Interviewer: What is the target, and where does the binder sit?

Designer: It is dephospho-CoA kinase from an unclassified Elusimicrobiota bacterium. A 64-residue minibinder lies against a largely helical surface of hydrophobic and charged side chains. All structures and binding changes here are computed, not measured.

Interviewer: The target sequence is: MRIIGLTGGIASGKSLVLNEFQRVGISIISADAIAREIFYKKDVLIEVKKIFGTVDRNRIANIIFSNSKKKKLLEKIIHPKVVFELRKQIDKLRKRKLKIVIVDIPLLYEVGLEYLFNKIIVVNCSKEQQIERLIKRDKISIKEALKKIKSQITLSNKINKADYVIDNKDTKSKIKKEVKKILDKIL

The starting binder is: MSAEDLTLEEKIAIVRRRVEEAEDPWDALEELEKLFEWFGGLTPDEFHRLFRAFAEAIEEKRRR

The two are predicted to dock like this:
């Protein structure tokens, strides 16, 4: 079974690409869904409350945006547990003899998980699209949107490391063609 | 049985050997889970250092 990482830049539009993979019958594992499930486990909530004084995800997101020490502490708690749960879910799919699985990991390169994947797909868009989508999605200023983009590895650097790039600058019909092209190469 | 007598450096060496012996990163990760269960009593810092050593070993092997 081929285990393919999928990532992109912040607000690059990965959901359109993921929806197309799902539409053609490809199994998707969401690292964000796993991380959310792990966050609410009793042992994790105890540690989170010790570090942050709260278990409110919005308050914690605001804290870690500006506090790199607390961000690293949270990552130390969550990251290994996410990776072990990913292994468990992948093992189940291997037993079903699936040919391919896509693992959606928004921060794949930032957390250093590229070593786990046979191939990595990066969803690309323009910086202008990232800014516009961030402002709309998160209801933040242009200055705050630029700060969030700067906090991550640049989309250009991710593209240089990727095995495949899907361009989300134009239309949905182009995404269908790019997904088919990638599947023809992998399958 | 003798996991309590192992230093962190010895545990790292065991992790690195299991990575070298594994067929792929996901098989190596299964071995790491078994090792963490056997080591037992790991502090969060020890857990992180062992996991980092695992990731580094996988990356080194892949480059060969």
């Amino acid at each position: 079974m081929r285990i393919i990482g999928l990532t992109g830049g912040i607000a690059s539009g990965k959901s359109l690409v993921l929806n197309e993979f799902q539409r053609v019958g490809i199994s998707i594992i969401s690292a964000d869904a796993i991380a959310r499930e792990i966050f609410y486990k009793k042992d994790v909530l105890i540690e989170v409350k010790k570090i942050f004084g709260t278990v409110d995800r919005n308050r914690i997101a605001n804290i870690i945006f500006s506090n790199s020490k607390k961000k690293k502490l949270l990552e130390k708690i969550i990251h290994p547990k996410v990776v072990f749960e990913l292994r468990k879910q992948i093992d189940k799919l291997r037993k079903r003899k699936l040919k391919i699985v896509i693992v959606d990991i928004p921060l794949l390169y930032e957390v250093g998980l590229e070593y786990l994947f046979n191939k990595i797909i990066v969803v690309n868009c323009s910086k202008e699209q990232q800014i516009e989508r961030l402002i709309k999605r998160d209801k933040i200023s242009i200055k705050e949107a630029l700060k969030k983009i700067k906090s991550q590895i640049t989309l250009s650097n991710k593209i240089n490391k990727a095995d495949y790039v899907i361009d989300n600058k134009d239309t949905k019909s182009k995404i269908k063609k790019e997904v088919k092209k990638i599947l023809d190469k992998i399958l | 049985m003798s996991a309590e007598d192992l230093t962190l450096e010895e545990k790292i060496a065991i992790v690195r050997r299991r990575v070298e012996e594994a067929e792929d990163p996901w098989d190596a990760l299964e071995e790491l889970e078994k090792l963490f269960e056997w080591f037992g009593g790991l502090t969060p810092d020890e857990f992180h250092r062992l996991f980092r050593a695992f990731a580094e070993a996988i990356e080194e092997k892949r480059r060969r």

What happens with arginine in place of Glu59, in the binder's third helix?

Designer: Predicted affinity is higher, and this mutant becomes the working design. Glu59 only grazes the target's Tyr115, whereas arginine lies against that ring and hydrogen-bonds to the backbone of target Gly112. Its longer reach and ability to donate hydrogen bonds probably explain the gain.

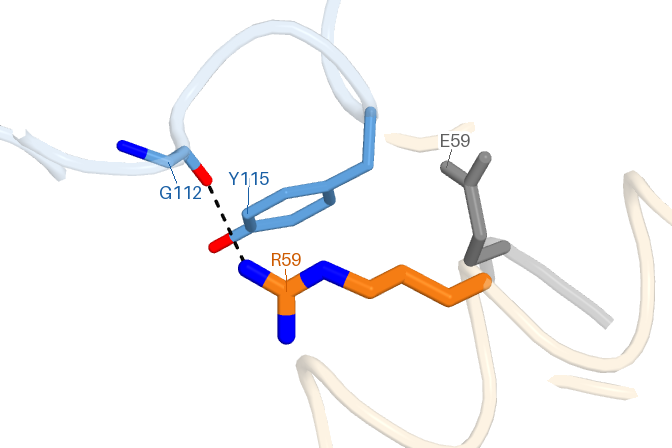
Arginine in place of Glu59 near target Gly112 and Tyr115, with the old side chain gray, the new orange and target residues blue. These views use one predicted model apiece and draw its polar contacts as dashes; some don't hold up in repeat predictions, and the text doesn't count them.

Interviewer: And methionine in place of Glu33, in the second helix?

Designer: The modelled interaction gets much weaker. Methionine still touches the target's Phe84 and Arg87 but cannot make glutamate's salt bridge to Arg87, so the charge seems to matter.

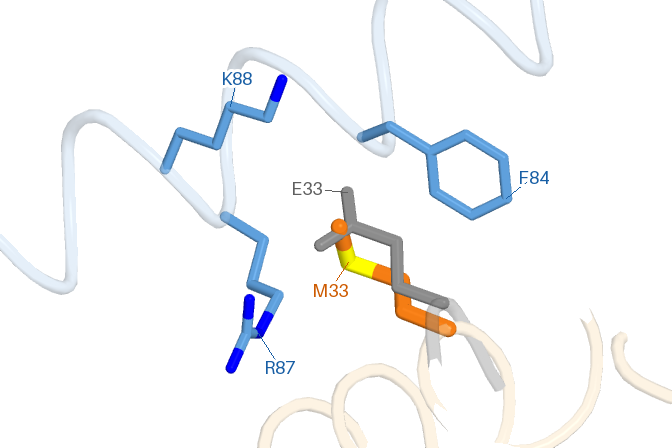
Methionine in place of Glu33, with target Phe84, Arg87 and Lys88.

Interviewer: What about glutamate in place of Asp24, in a loop, with leucine in place of Arg62, in the third helix?

Designer: The pair is predicted to destabilize the complex greatly. Glutamate keeps the charge but loses the salt bridge to target Arg94. Leucine stays against target Tyr115 but gives up hydrogen bonds to Asn118 and the backbone of Tyr115 and Phe117. Either loss could be responsible, and a new salt bridge from binder Glu33 to target Lys88 evidently does not compensate.

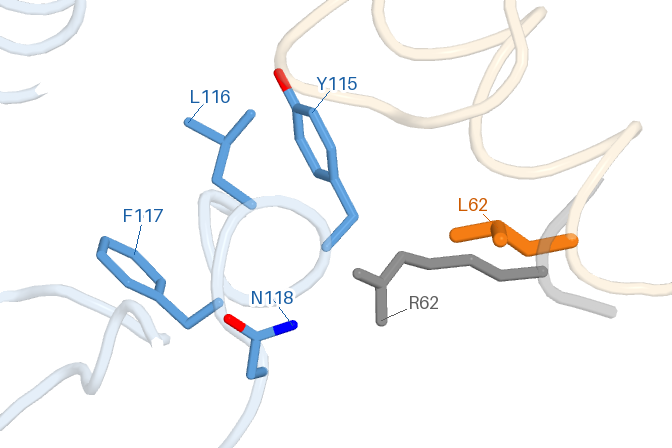
Leucine in place of Arg62, with target Tyr115, Phe117 and Asn118.

Interviewer: How about phenylalanine in place of Trp26 and tyrosine in place of Leu29, both in the second helix?

Designer: Predicted affinity is far lower, and the binder has no reliable placement. Trp26 ordinarily nestles among the target's Ile3, Leu86, Arg87, Ile90, Leu116 and Phe117, hydrogen-bonding to the Leu116 backbone. Phenylalanine is smaller and lacks that donor, while tyrosine may crowd Leu29's spot against target Val83, Phe84 and Arg87.

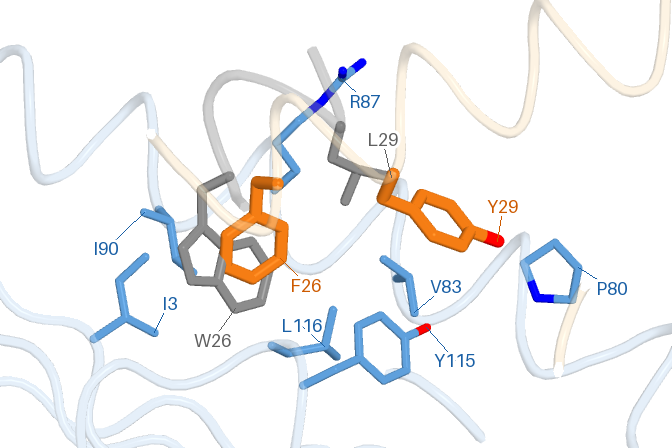
Phenylalanine in place of Trp26 and tyrosine in place of Leu29, with target Val83, Arg87, Ile90 and Leu116.

Interviewer: And valine in place of Leu29, with lysine in place of Arg62?

Designer: Together they are predicted to stabilize the complex, and both join the working design. Valine touches the same target residues as leucine. Lysine keeps the packing against target Tyr115 and the backbone hydrogen bonds, but drops the bond to Asn118. These contacts do not explain the gain, and neither edit can be credited alone.

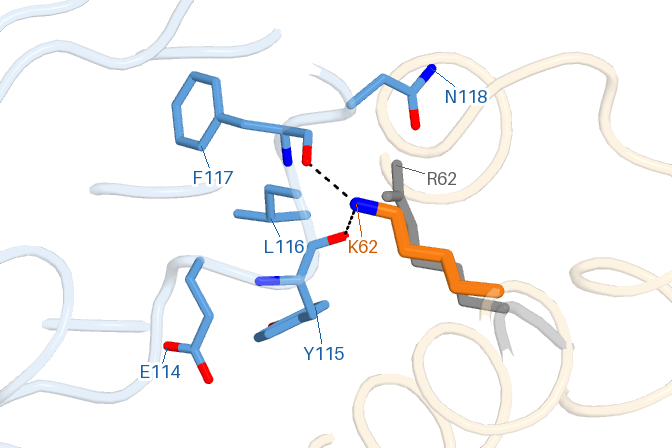
Lysine in place of Arg62, with target Glu114, Tyr115, Phe117 and Asn118.

Interviewer: What comes of glutamate in place of Asp27 and glutamine in place of Leu32, in the second helix?

Designer: A much weaker modelled interaction. Asp27's salt bridge to target Arg94 disappears, as does Leu32's contact with target Phe84. The binder's Val29, Phe36 and Phe47 also lose touch with that ring, suggesting that the hydrophobic cluster around it loosens.

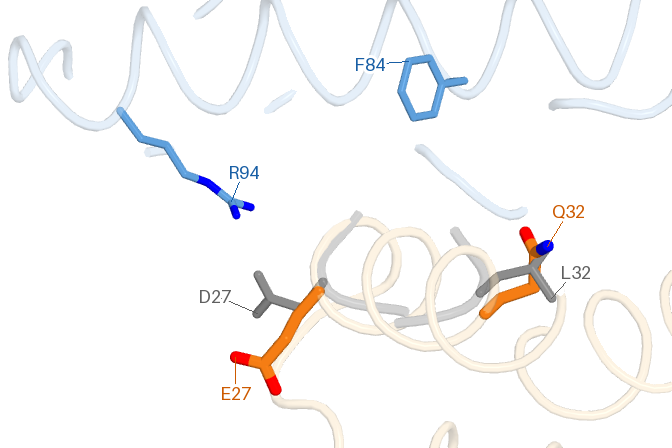
Glutamate in place of Asp27 and glutamine in place of Leu32, with target Phe84 and Arg94.

Interviewer: And aspartate in place of Glu46, in the third helix?

Designer: Predicted affinity is essentially unchanged, so the working design keeps Glu46. Neither side chain makes lasting contact with the target, which probably explains the tolerance.

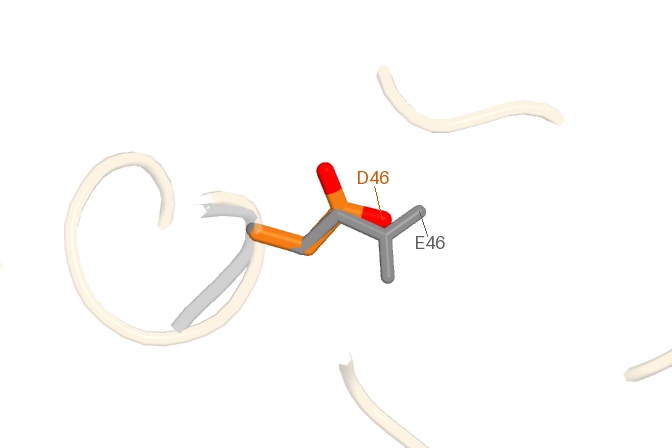
Aspartate in place of Glu46, with no target residue near enough to draw.

Interviewer: What about methionine in place of Trp26 with aspartate in place of Glu33?

Designer: This mutant is predicted to destabilize the complex severely, and its position on the target is uncertain. Methionine lacks tryptophan's broad ring and hydrogen-bond donor, and the shorter aspartate may struggle to reach target Arg87. Their effects cannot be separated.

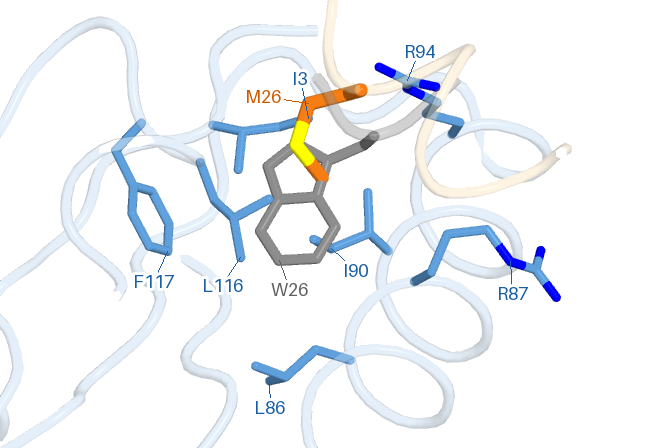
Methionine in place of Trp26, overlaid on the earlier pose, with target Ile3, Ile90, Leu116 and Phe117.

Interviewer: And glutamate in place of Phe51, in the third helix?

Designer: That edit alone makes predicted affinity far lower. Phe51 rests against the target's Pro80, Val83 and Phe84. The mutant has no dependable pose, but burying a charge against that nonpolar patch is likely costly.

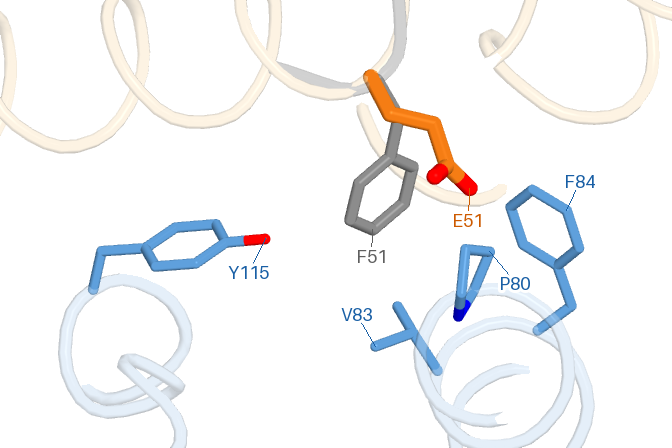
Glutamate in place of Phe51, overlaid on the earlier pose, with target Pro80, Val83 and Phe84.

Interviewer: Suppose there is serine in place of Asp24, threonine in place of Glu33, leucine in place of Phe51 and arginine in place of Lys62?

Designer: The modelled interaction gets far weaker, with no trustworthy arrangement to inspect. Arginine at binder position 62 is compatible with earlier designs, so suspicion falls on removing the acids that pair with target Arg94 and Arg87, and the ring at binder position 51.

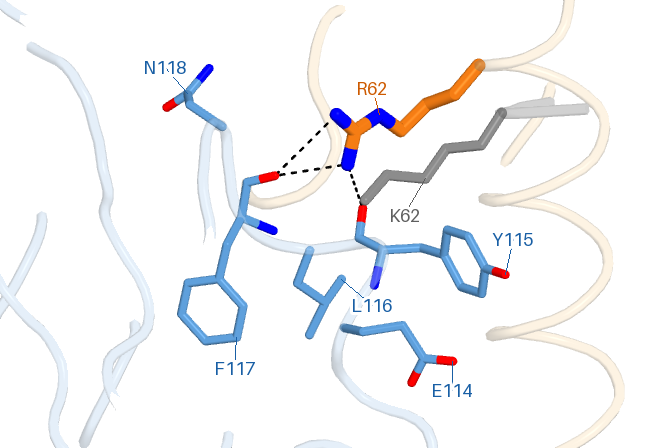
Arginine in place of Lys62, with target Tyr115, Phe117 and Asn118.

Interviewer: What about tryptophan in place of Glu30, in the second helix, with histidine in place of Phe51?

Designer: Predicted affinity falls sharply, and the new contacts are unclear. Tryptophan may be too bulky where Glu30 lies against target Arg87, or the more polar histidine may suit Phe51's hydrophobic patch poorly.

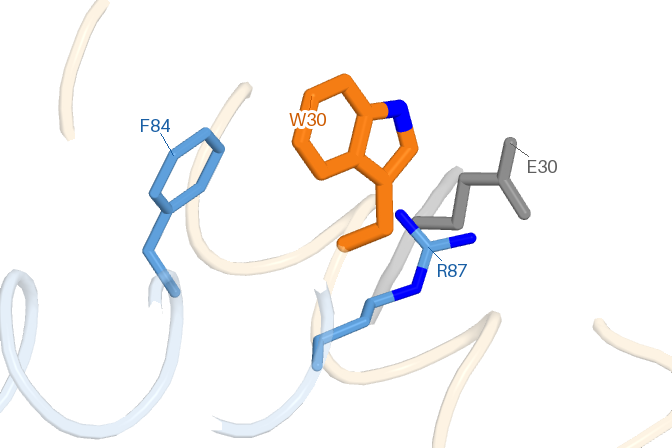
Tryptophan in place of Glu30, with target Phe84 and Arg87.

Interviewer: And glutamine in place of Glu33, leucine in place of Phe36, lysine in place of Ile58 and phenylalanine in place of Lys62?

Designer: These are predicted to destabilize the complex greatly, leaving its geometry in doubt. The second helix loses the charge facing target Arg87 and a ring beside Phe84. The third loses isoleucine's nonpolar surface against target Tyr115 and lysine's hydrogen-bond donor. Any of these could contribute.

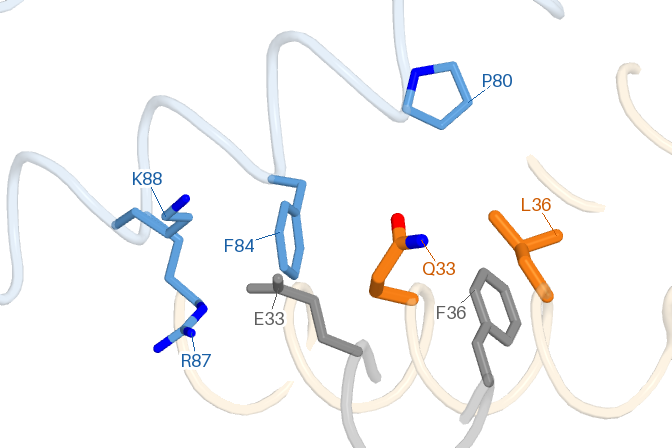
Glutamine in place of Glu33 and leucine in place of Phe36, with target Phe84 and Arg87.

Interviewer: What does arginine in place of Glu30 do?

Designer: The modelled interaction stays about as strong, and the edit is not kept. Glu30 sits near the target's negative Asp91. Arginine forms a salt bridge there but also approaches the positive Arg94, so attraction and repulsion may cancel.

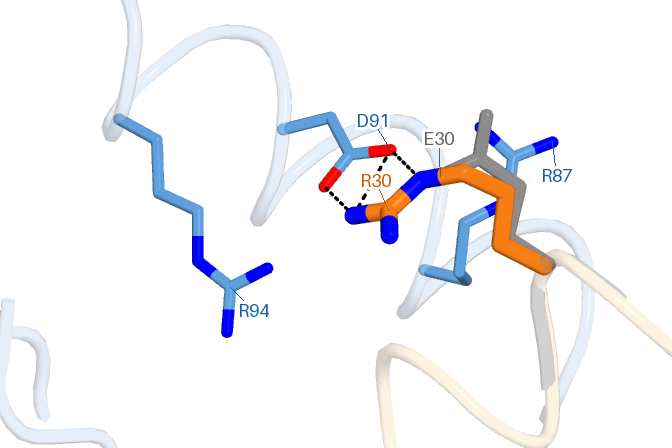
Arginine in place of Glu30, with target Arg87, Asp91 and Arg94.

Interviewer: How about glutamate in place of Trp26, with aspartate in place of each of Val29, Arg59 and Lys62?

Designer: Predicted affinity is much lower, and no convincing pose emerges. Acids at binder positions 26 and 29 would face largely hydrophobic surface, while those at 59 and 62 cannot donate hydrogen bonds to the target backbone. The damage is plausibly shared.

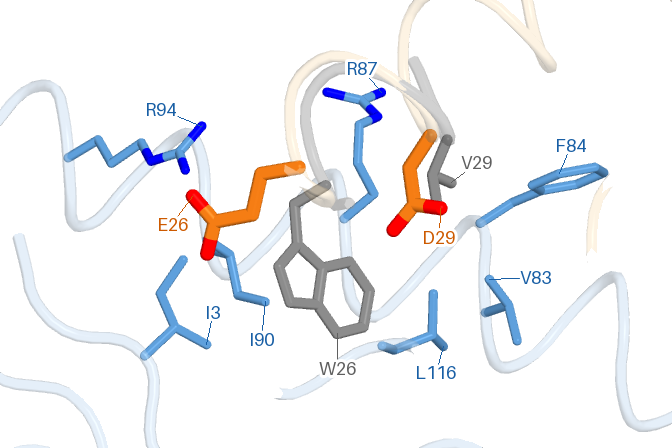
Glutamate in place of Trp26 and aspartate in place of Val29, overlaid on the earlier pose, with target Val83, Phe84, Ile90 and Leu116.

Interviewer: And arginine in place of Glu30, phenylalanine in place of Leu32, valine in place of Phe36 and serine in place of Ala55?

Designer: The modelled interaction gets stronger, and all four enter the working design. Binder Phe32 meets target Phe84 as leucine does, while binder positions 36 and 51 lose contact with it. Ser55, in the third helix, keeps alanine's contact with target Tyr115, and binder Lys62 gains a hydrogen bond to the target's Glu114 backbone. Arg30 again pairs with target Asp91 near Arg94. Since that edit alone changes little, the gain probably involves the others or the combination.

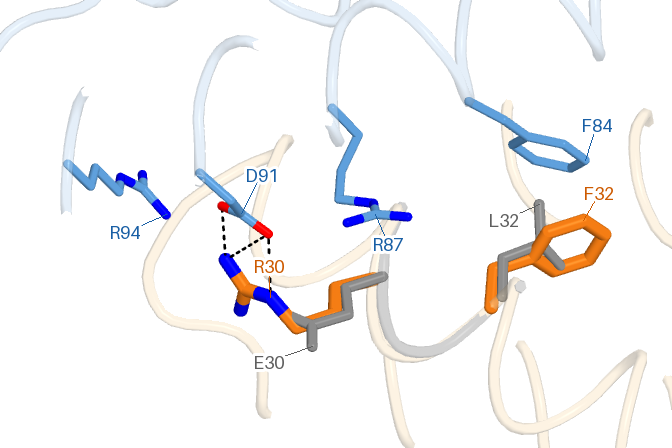
Arginine in place of Glu30 and phenylalanine in place of Leu32, with target Phe84, Arg87, Asp91 and Arg94.

Interviewer: Which design comes out best overall?

Designer: That one, with far higher predicted affinity than the start. It carries Val29, Arg30, Phe32, Val36, Ser55, Arg59 and Lys62: MSAEDLTLEEKIAIVRRRVEEAEDPWDAVREFEKLVEWFGGLTPDEFHRLFRAFSEAIREKKRR

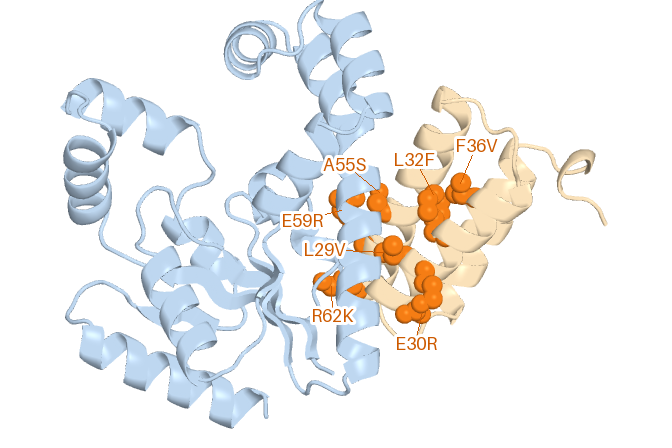
The final complex, with the target pale blue, the binder pale orange and side chains that differ from the start as orange spheres.

Interviewer: So what does this target want from a binder?

Designer: The predictions favor a hydrophobic center: binder Trp26 beside target Ile90 and Leu116, Phe51 against target Pro80 and Val83, and nonpolar residues at binder positions 29, 32 and 47 around target Phe84. Around it, they favor binder Glu33 facing target Arg87, and aspartates at 24 and 27 facing target Arg94. Long, positive hydrogen-bond donors at binder positions 59 and 62 suit the target backbone near Tyr115.

The clearest things to avoid are an acid at binder position 51 and loss of the charge at 33. Replacing Trp26, or lengthening Asp24 or Asp27, also looks unfavorable, though that evidence comes only from combined edits.